# Mutating a nanobody against a PAS domain-containing protein

Target, a PAS domain-containing protein: MISNKQLKYSHKKTPLKCWDIYIQSVFSKKLPSSLEKDQATLEYFESRFNWSTGLDMLKESYDALVLTDLNESILWVNQGFQKMTGYVPQFAIGKKPSFLQGEDTSPLALRDFKKKLAVDSPFRLKLINYKFDQSPYLCEIHIFPMKNESGNTSHLLALETEI

Starting nanobody, numbered sequentially along the chain: QVQLQESGGGLVQAGGSLRLSCAASGNIDDDYQMGWYRQAPGKERELVAGILGGDIAQYADSVKGRFTISRDNAKNTVYLQMNSLKPEDTAVYYCAVAKLNTGPPFRRTTYWGQGTQVTVSS

Predicted complex (target, then binder):
Amino acid sequence: MISNKQLKYSHKKTPLKCWDIYIQSVFSKKLPSSLEKDQATLEYFESRFNWSTGLDMLKESYDALVLTDLNESILWVNQGFQKMTGYVPQFAIGKKPSFLQGEDTSPLALRDFKKKLAVDSPFRLKLINYKFDQSPYLCEIHIFPMKNESGNTSHLLALETEI
Amino acid sequence: QVQLQESGGGLVQAGGSLRLSCAASGNIDDDYQMGWYRQAPGKERELVAGILGGDIAQYADSVKGRFTISRDNAKNTVYLQMNSLKPEDTAVYYCAVAKLNTGPPFRRTTYWGQGTQVTVSS
Repeated sequence: MISNKQLKYSHKKTPLKCWDIYIQSVFSKKLPSSLEKDQATLEYFESRFNWSTGLDMLKESYDALVLTDLNESILWVNQGFQKMTGYVPQFAIGKKPSFLQGEDTSPLALRDFKKKLAVDSPFRLKLINYKFDQSPYLCEIHIFPMKNESGNTSHLLALETEI
Repeated sequence: QVQLQESGGGLVQAGGSLRLSCAASGNIDDDYQMGWYRQAPGKERELVAGILGGDIAQYADSVKGRFTISRDNAKNTVYLQMNSLKPEDTAVYYCAVAKLNTGPPFRRTTYWGQGTQVTVSS
């Protein structure tokens, strides 16, 4: 009986403190808290950049998160990015995600990406990328344009899954 | 186009040290990722340590704190200092360099050395 609202309710004073302690202990031992960390980090960016889009996309399944500006320069990646790709965030931040591409990455998929990006709506694509250990992997990428208060896209958020 | 010459392998007692070197022909710049891999008998090849532009080093968990990767760009050489060696470190060690994709055409080219044997006796 842990819910999304229960994470928001950690601030509520209730007679459930013993259950809160127990639930935290169980989940900290058995479940990674990566989703909780991802949510908190993206809520920070949402507040800092005044995104109007919201964060409902985080309900989808993903292995990695990549946040970029409109020049595709990486601003942030989550822990799952390092697990999936093998590259530490310190190297990835400031780079374009194209550094992961290589010989088997489809030029047609990249052209499709550019065309879909111009539509300014969420979209999916699949690319072959390469890990730090040189192994190729197929990556499904779900791109969300993140809009600011003025209704303009200011950032791109990618939810990535290794297939 | 890039050729790699490994050296420094050999037989060493447990607890000892070795330093591997890999000299690369041609210009290696910050767009190249350089690394050491190993393959023990009956096992798949695994990344041991890698070094990226800006001297960002990454290590396999099994070698953290014992191994140090470094590079000398003036000599186009990457090094692996291996301390506190264990029998499970016994393997053929391969140097590799990969040119990361920086734009079209999208080509990632990886060059491998011939390998150097490291044997750690107990």

All structures and binding outcomes described here are computed predictions, not measurements.

## Round 1

Mutating binder alanine 98 to valine, in CDR3, gives a better predicted binder, which becomes the current lead. Ala98 only grazes target Gln134, whereas the branched valine packs against it. Binder Arg108 also gains a hydrogen bond to the target's Phe99 backbone and contact with its Gly102, so the benefit may extend beyond local packing.

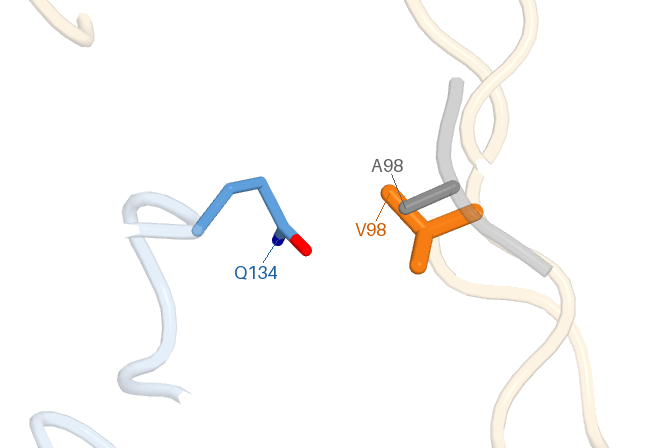
Alanine 98 to valine beside target Gln134, with the old side chain gray, the new one orange and the target blue. The close-ups each come from a single predicted structure, whose polar contacts are dashed; the text goes by what most predictions agree on, which may be fewer bonds.

## Round 2

With binder arginine 108 mutated to tryptophan, the design scores far below the current lead. In CDR3, Arg108 hydrogen-bonds to target Tyr87, Gln134 and the backbones of Phe99 and Lys131, while lying against Gln101, Gly102 and Tyr130. The variant cannot be placed reliably. A rigid indole probably cannot reproduce the network made by arginine's flexible chain and donor-rich tip.

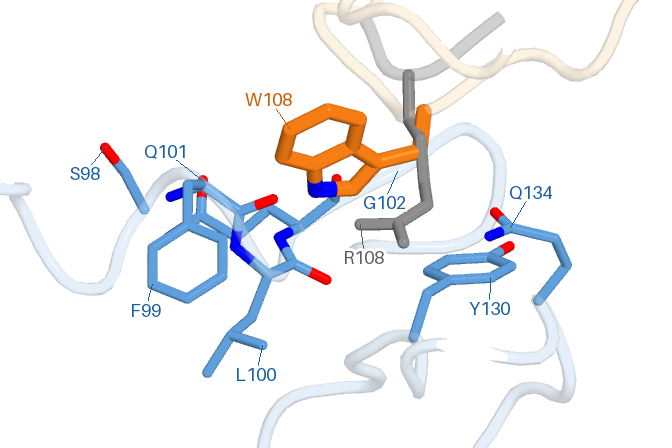
Arginine 108 to tryptophan, overlaid on the earlier pose, near target Phe99, Tyr130 and Gln134.

## Round 3

Mutating binder isoleucine 56 to tryptophan and arginine 108 to tyrosine brings a large predicted loss. In the current lead, Ile56 of CDR2 rests on target Gln90 and Phe91; the variant's binding position is uncertain. Losing the arginine network again is a plausible cause, although the bulkier Trp56 may contribute.

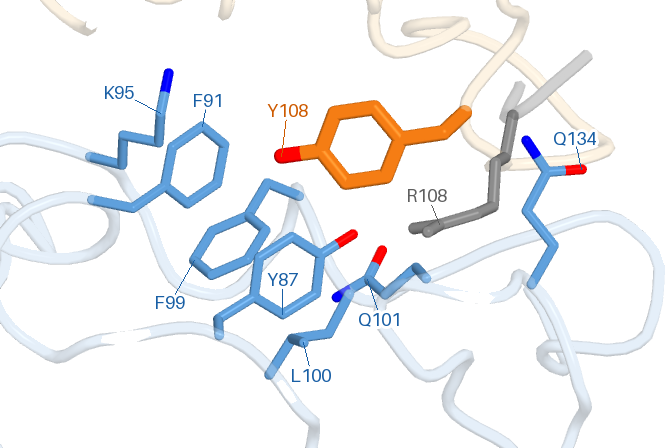
Arginine 108 to tyrosine, with target Tyr87, Phe99 and Gln134.

## Round 4

The binder mutation asparagine 101 to glutamine, in CDR3, ranks worse than the current lead. Asn101 hydrogen-bonds to the backbone of target Ser98 and fits against target Ser98, Phe99 and Gln101. Glutamine merely brushes Ser98. The amide is the same, so the extra methylene probably carries it out of position.

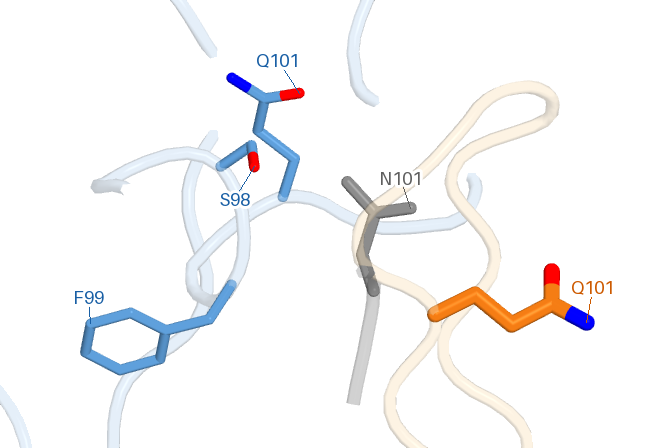
Asparagine 101 to glutamine beside target Ser98, Phe99 and Gln101.

## Round 5

A binder combining asparagine 101 to serine with threonine 110 to histidine is predicted to bind worse. Serine keeps the hydrogen bond to target Ser98 but loses the surrounding packing. His110 packs against and hydrogen-bonds to target Gln134, which threonine hardly reaches, while binder Arg108 trades a backbone bond from target Lys131 to Gln101. Serine may be too small, but the two mutations' effects cannot be separated.

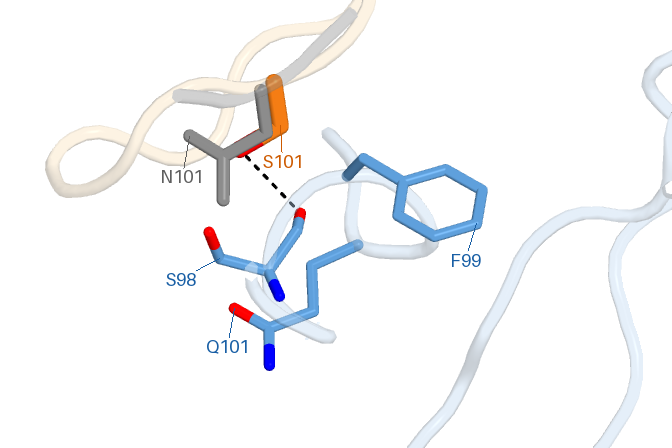
Asparagine 101 to serine beside target Ser98, Phe99 and Gln101.

## Round 6

In the binder's CDR2, glycine 53 to aspartate with glutamine 58 to tyrosine ranks far worse. Gly53 lightly touches target Phe91, whereas aspartate finds no stable partner. Tyr58 retains glutamine's packing on target Val88 and Phe132 and its bond to the Val88 backbone, but loses the bond to the Gly86 backbone. Either that loss or a new charge near an aromatic surface could be responsible.

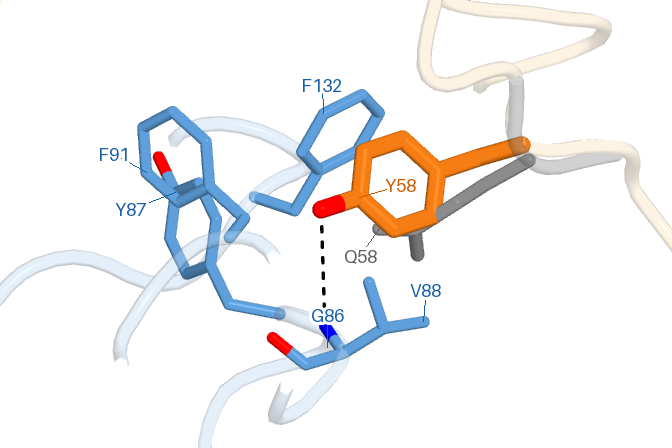
Glutamine 58 to tyrosine near target Gly86, Val88 and Phe132.

## Round 7

A much poorer predicted binder results from mutating glycine 50 to glutamine and isoleucine 56 to valine, both in CDR2. Gln50 turns a marginal contact with target Phe132 into packing and a backbone hydrogen bond, but binder Leu52 loses its contact with that residue. The shorter Val56 keeps target Gln90 and loses Phe91. The added side chain may disturb existing packing more than its own contacts repay.

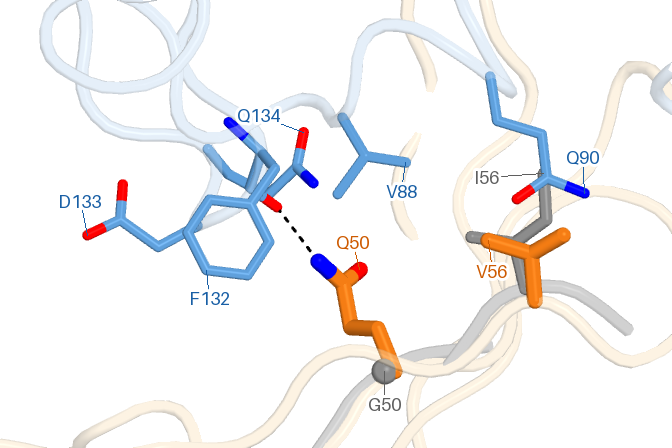
Isoleucine 56 to valine and glycine 50 to glutamine near target Gln90 and Phe132, with the old binder overlaid on the new pose.

## Round 8

Mutating binder leucine 52 to arginine and arginine 108 to methionine scores far below the current lead. Leu52, in CDR2, normally sits against target Tyr87, Phe91 and Phe132, but no dependable complex emerges for the variant. Putting charge on this aromatic patch and stripping position 108 of its side-chain donors could each be costly.

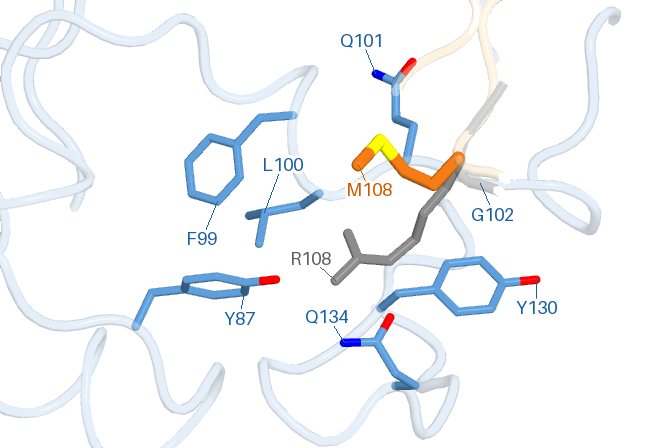
Arginine 108 to methionine, overlaid on the earlier pose, near target Tyr87, Tyr130 and Gln134.

## Round 9

With leucine 100 to tryptophan and asparagine 101 to glutamine, the nanobody is predicted to bind far worse. Trp100 keeps leucine's contact with target Phe91 and adds packing and a backbone hydrogen bond at Phe99. However, binder Gln101 has no lasting contact, and binder Arg108 loses its own bond to Phe99. New contacts from binder Tyr37 and Phe106 apparently do not compensate. Glutamine alone is already unfavorable, and tryptophan fails to rescue it.

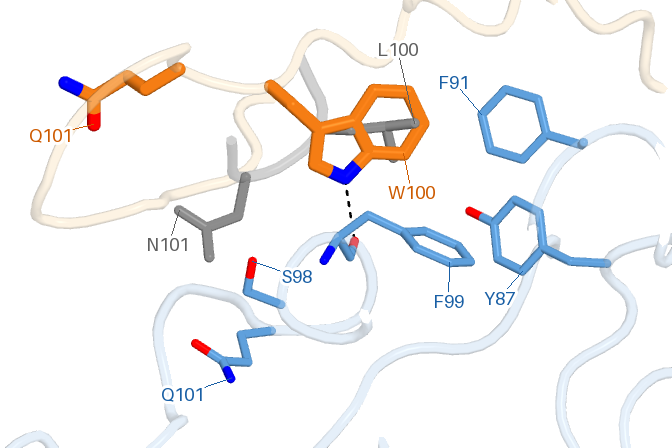
Leucine 100 to tryptophan and asparagine 101 to glutamine near target Phe91, Ser98 and Phe99.

## Round 10

Mutating binder asparagine 101 to glutamate produces a large predicted loss. Glutamate only skims target Ser98 and Phe99, and binder Arg108 loses its contact with target Gly102 and its bond to the Lys131 backbone. Glutamate shares glutamine's extra length, adds a charge and lacks a side-chain donor, which may explain the heavier penalty.

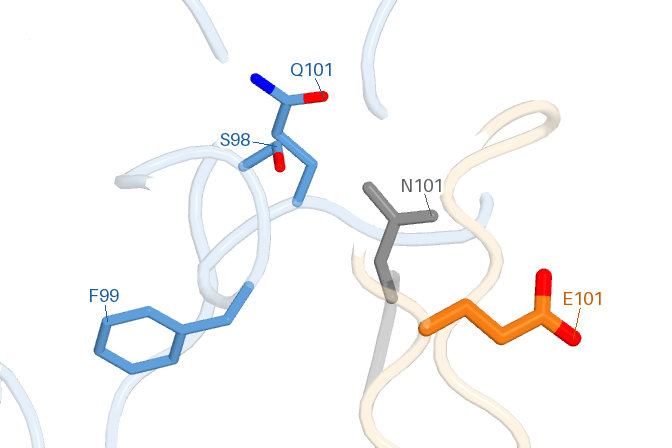
Asparagine 101 to glutamate beside target Ser98, Phe99 and Gln101.

## Round 11

The binder carrying glutamine 58 to lysine and phenylalanine 106 to glycine scores above the current lead and replaces it, retaining Val98. Lys58 preserves the hydrogen bond to the target's Gly86 backbone and the packing on Phe132, but gives up Val88. In CDR3, Phe106 has no persistent contact, and glycine only grazes target Gln101 and Gly102. These contacts do not readily explain the gain.

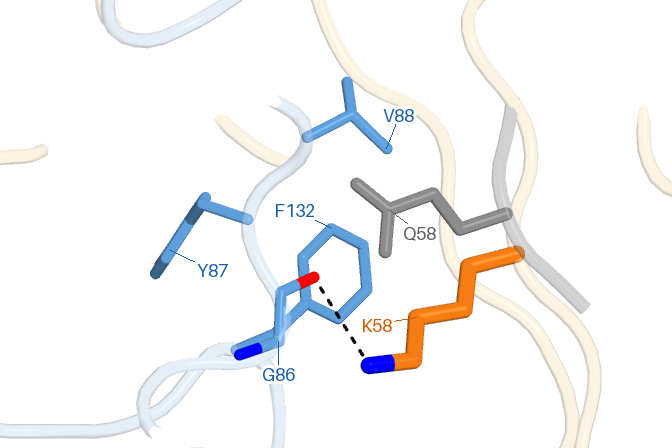
Glutamine 58 to lysine near target Gly86, Val88 and Phe132.

## Round 12

Reverting binder glycine 106 to phenylalanine leaves the ranking essentially unchanged, and the current lead keeps Gly106. The faint contacts with target Gln101 and Gly102 disappear, and binder Ile56 leaves target Phe91. Because position 106 accepts either residue, the preceding gain most likely comes from Lys58.

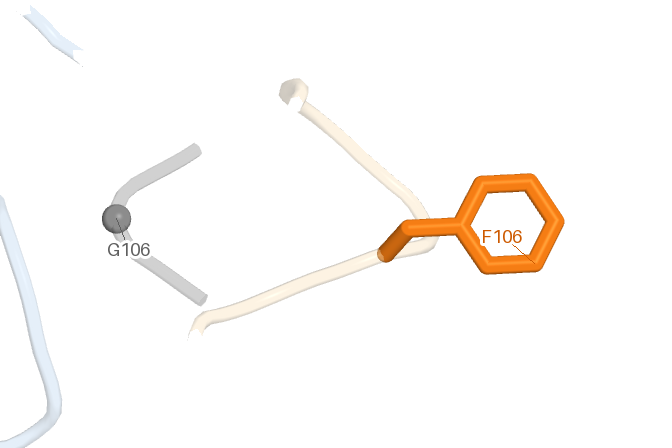
Glycine 106 to phenylalanine, with the old binder overlaid on the new pose and no target residue close enough to draw.

## Round 13

Together, binder aspartate 31 to isoleucine and valine 98 to proline rank far worse. In CDR1, position 31 loses a glancing contact with target Lys95. Pro98 still packs against target Gln134, but binder Ile56 and Leu100 leave target Phe91, and binder Asn101 loses its bond to target Ser98. Although binder Tyr32 and Tyr37 gain contacts, proline's constrained backbone may reshape CDR3 unfavorably.

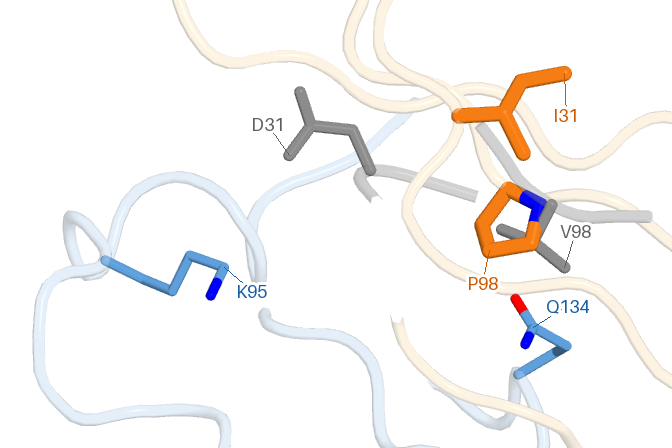
Valine 98 to proline and aspartate 31 to isoleucine, with target Lys95 and Gln134.

## Round 14

Mutating leucine 52 to proline and glycine 103 to tryptophan makes the nanobody a far poorer predicted binder. Pro52 still meets target Tyr87, Phe91 and Phe132, and position 103 in CDR3 has no consistent contact in either form. Binder Gly106 gains a backbone bond to target Gly102, but binder Gln33, Tyr37 and Ile56 lose packing on target Tyr87, Asp133 and Phe91, respectively. Adding proline or removing glycine could each distort a loop.

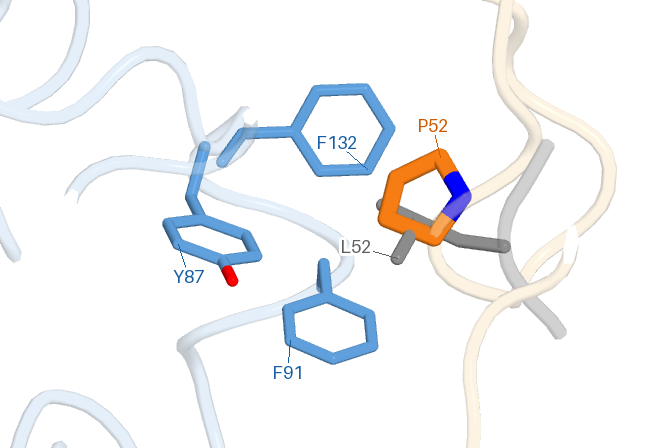
Leucine 52 to proline against target Tyr87, Phe91 and Phe132.

## Round 15

On its own, binder arginine 108 to methionine scores far below the current lead. Of arginine's network, methionine retains only the packing on target Tyr130. Binder Gln33 also loses target Tyr87, and binder Lys58 its bond to target Gly86, while binder Tyr37 and Thr110 gain bonds to target Gln134. A long, flexible chain therefore seems insufficient without the charged, hydrogen-bonding guanidinium group.

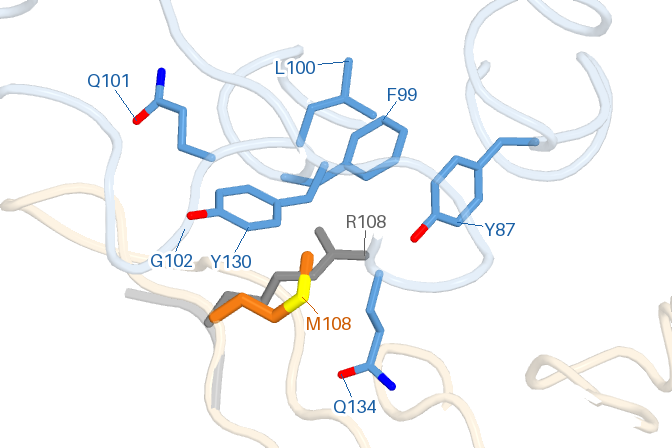
Arginine 108 to methionine near target Tyr87, Tyr130 and Gln134.

## Round 16

Mutating binder aspartate 31 to isoleucine alone gives a predicted gain and becomes the current lead. Asp31 brushes target Lys95, while isoleucine makes no stable contact. Its neighbor Tyr32, however, now packs against target Phe91 and Phe99 and hydrogen-bonds to the Phe99 backbone. This indirect effect may outweigh the packing lost by binder Ile56 on target Gln90 and Phe91, and by binder Val98 on target Gln134. The result also points to proline as the liability in round 13.

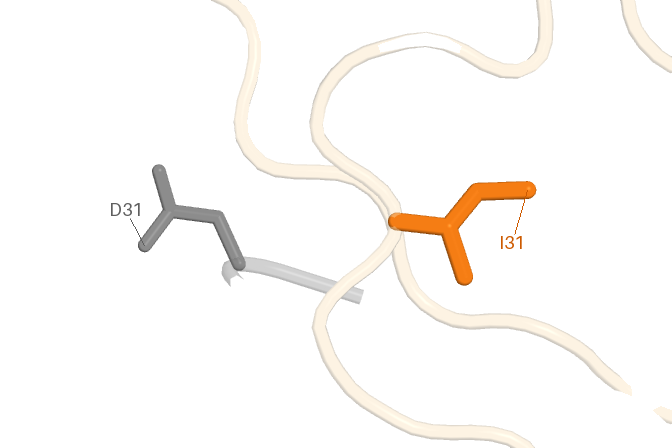
Aspartate 31 to isoleucine, with the old binder overlaid on the new pose and no target residue close enough to draw.

## Final design and target preferences

The best design, from round 16, carries Ile31, Lys58, Val98 and Gly106. It ranks far better than the starting nanobody, and its interface is predicted with confidence.

Final sequence: QVQLQESGGGLVQAGGSLRLSCAASGNIDDIYQMGWYRQAPGKERELVAGILGGDIAKYADSVKGRFTISRDNAKNTVYLQMNSLKPEDTAVYYCAVVKLNTGPPGRRTTYWGQGTQVTVSS

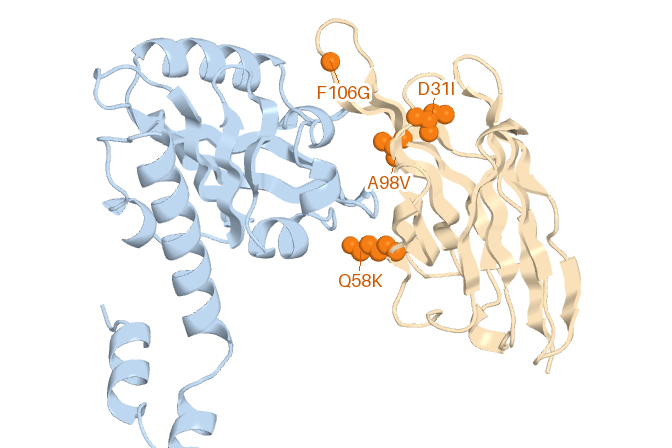
The final complex, with the target pale blue, the binder pale orange and side chains that differ from the start as orange spheres.

The predictions most clearly favor arginine at binder position 108, where it hydrogen-bonds to target Tyr87, Gln134 and nearby backbone. The target's aromatic surface of Tyr87, Phe91, Phe99 and Phe132 is covered by the binder's aromatic Tyr32, polar Gln33 and aliphatic Leu47, Leu52 and Leu100. Binder Tyr37, Thr110 and Trp112 surround target Gln134, although none of these supporting residues is tested alone.

Elsewhere on the binder, the predictions favor lysine at 58, reaching the target's Gly86 backbone, a small branched valine at 98, and isoleucine over aspartate at 31. Asparagine is preferred to longer side chains at 101, though it is not among the final design's main contacts. Position 106 tolerates glycine or phenylalanine.

They disfavor aromatic residues or methionine at 108, glutamine or glutamate at 101, and probably proline at 98. Replacing Leu52 or the glycines at 50, 53 and 103 also warrants caution, on evidence from paired mutations only. Overall, the predictions favor preserving the arginine network and coverage of the aromatic surface over adding bulk for new contacts.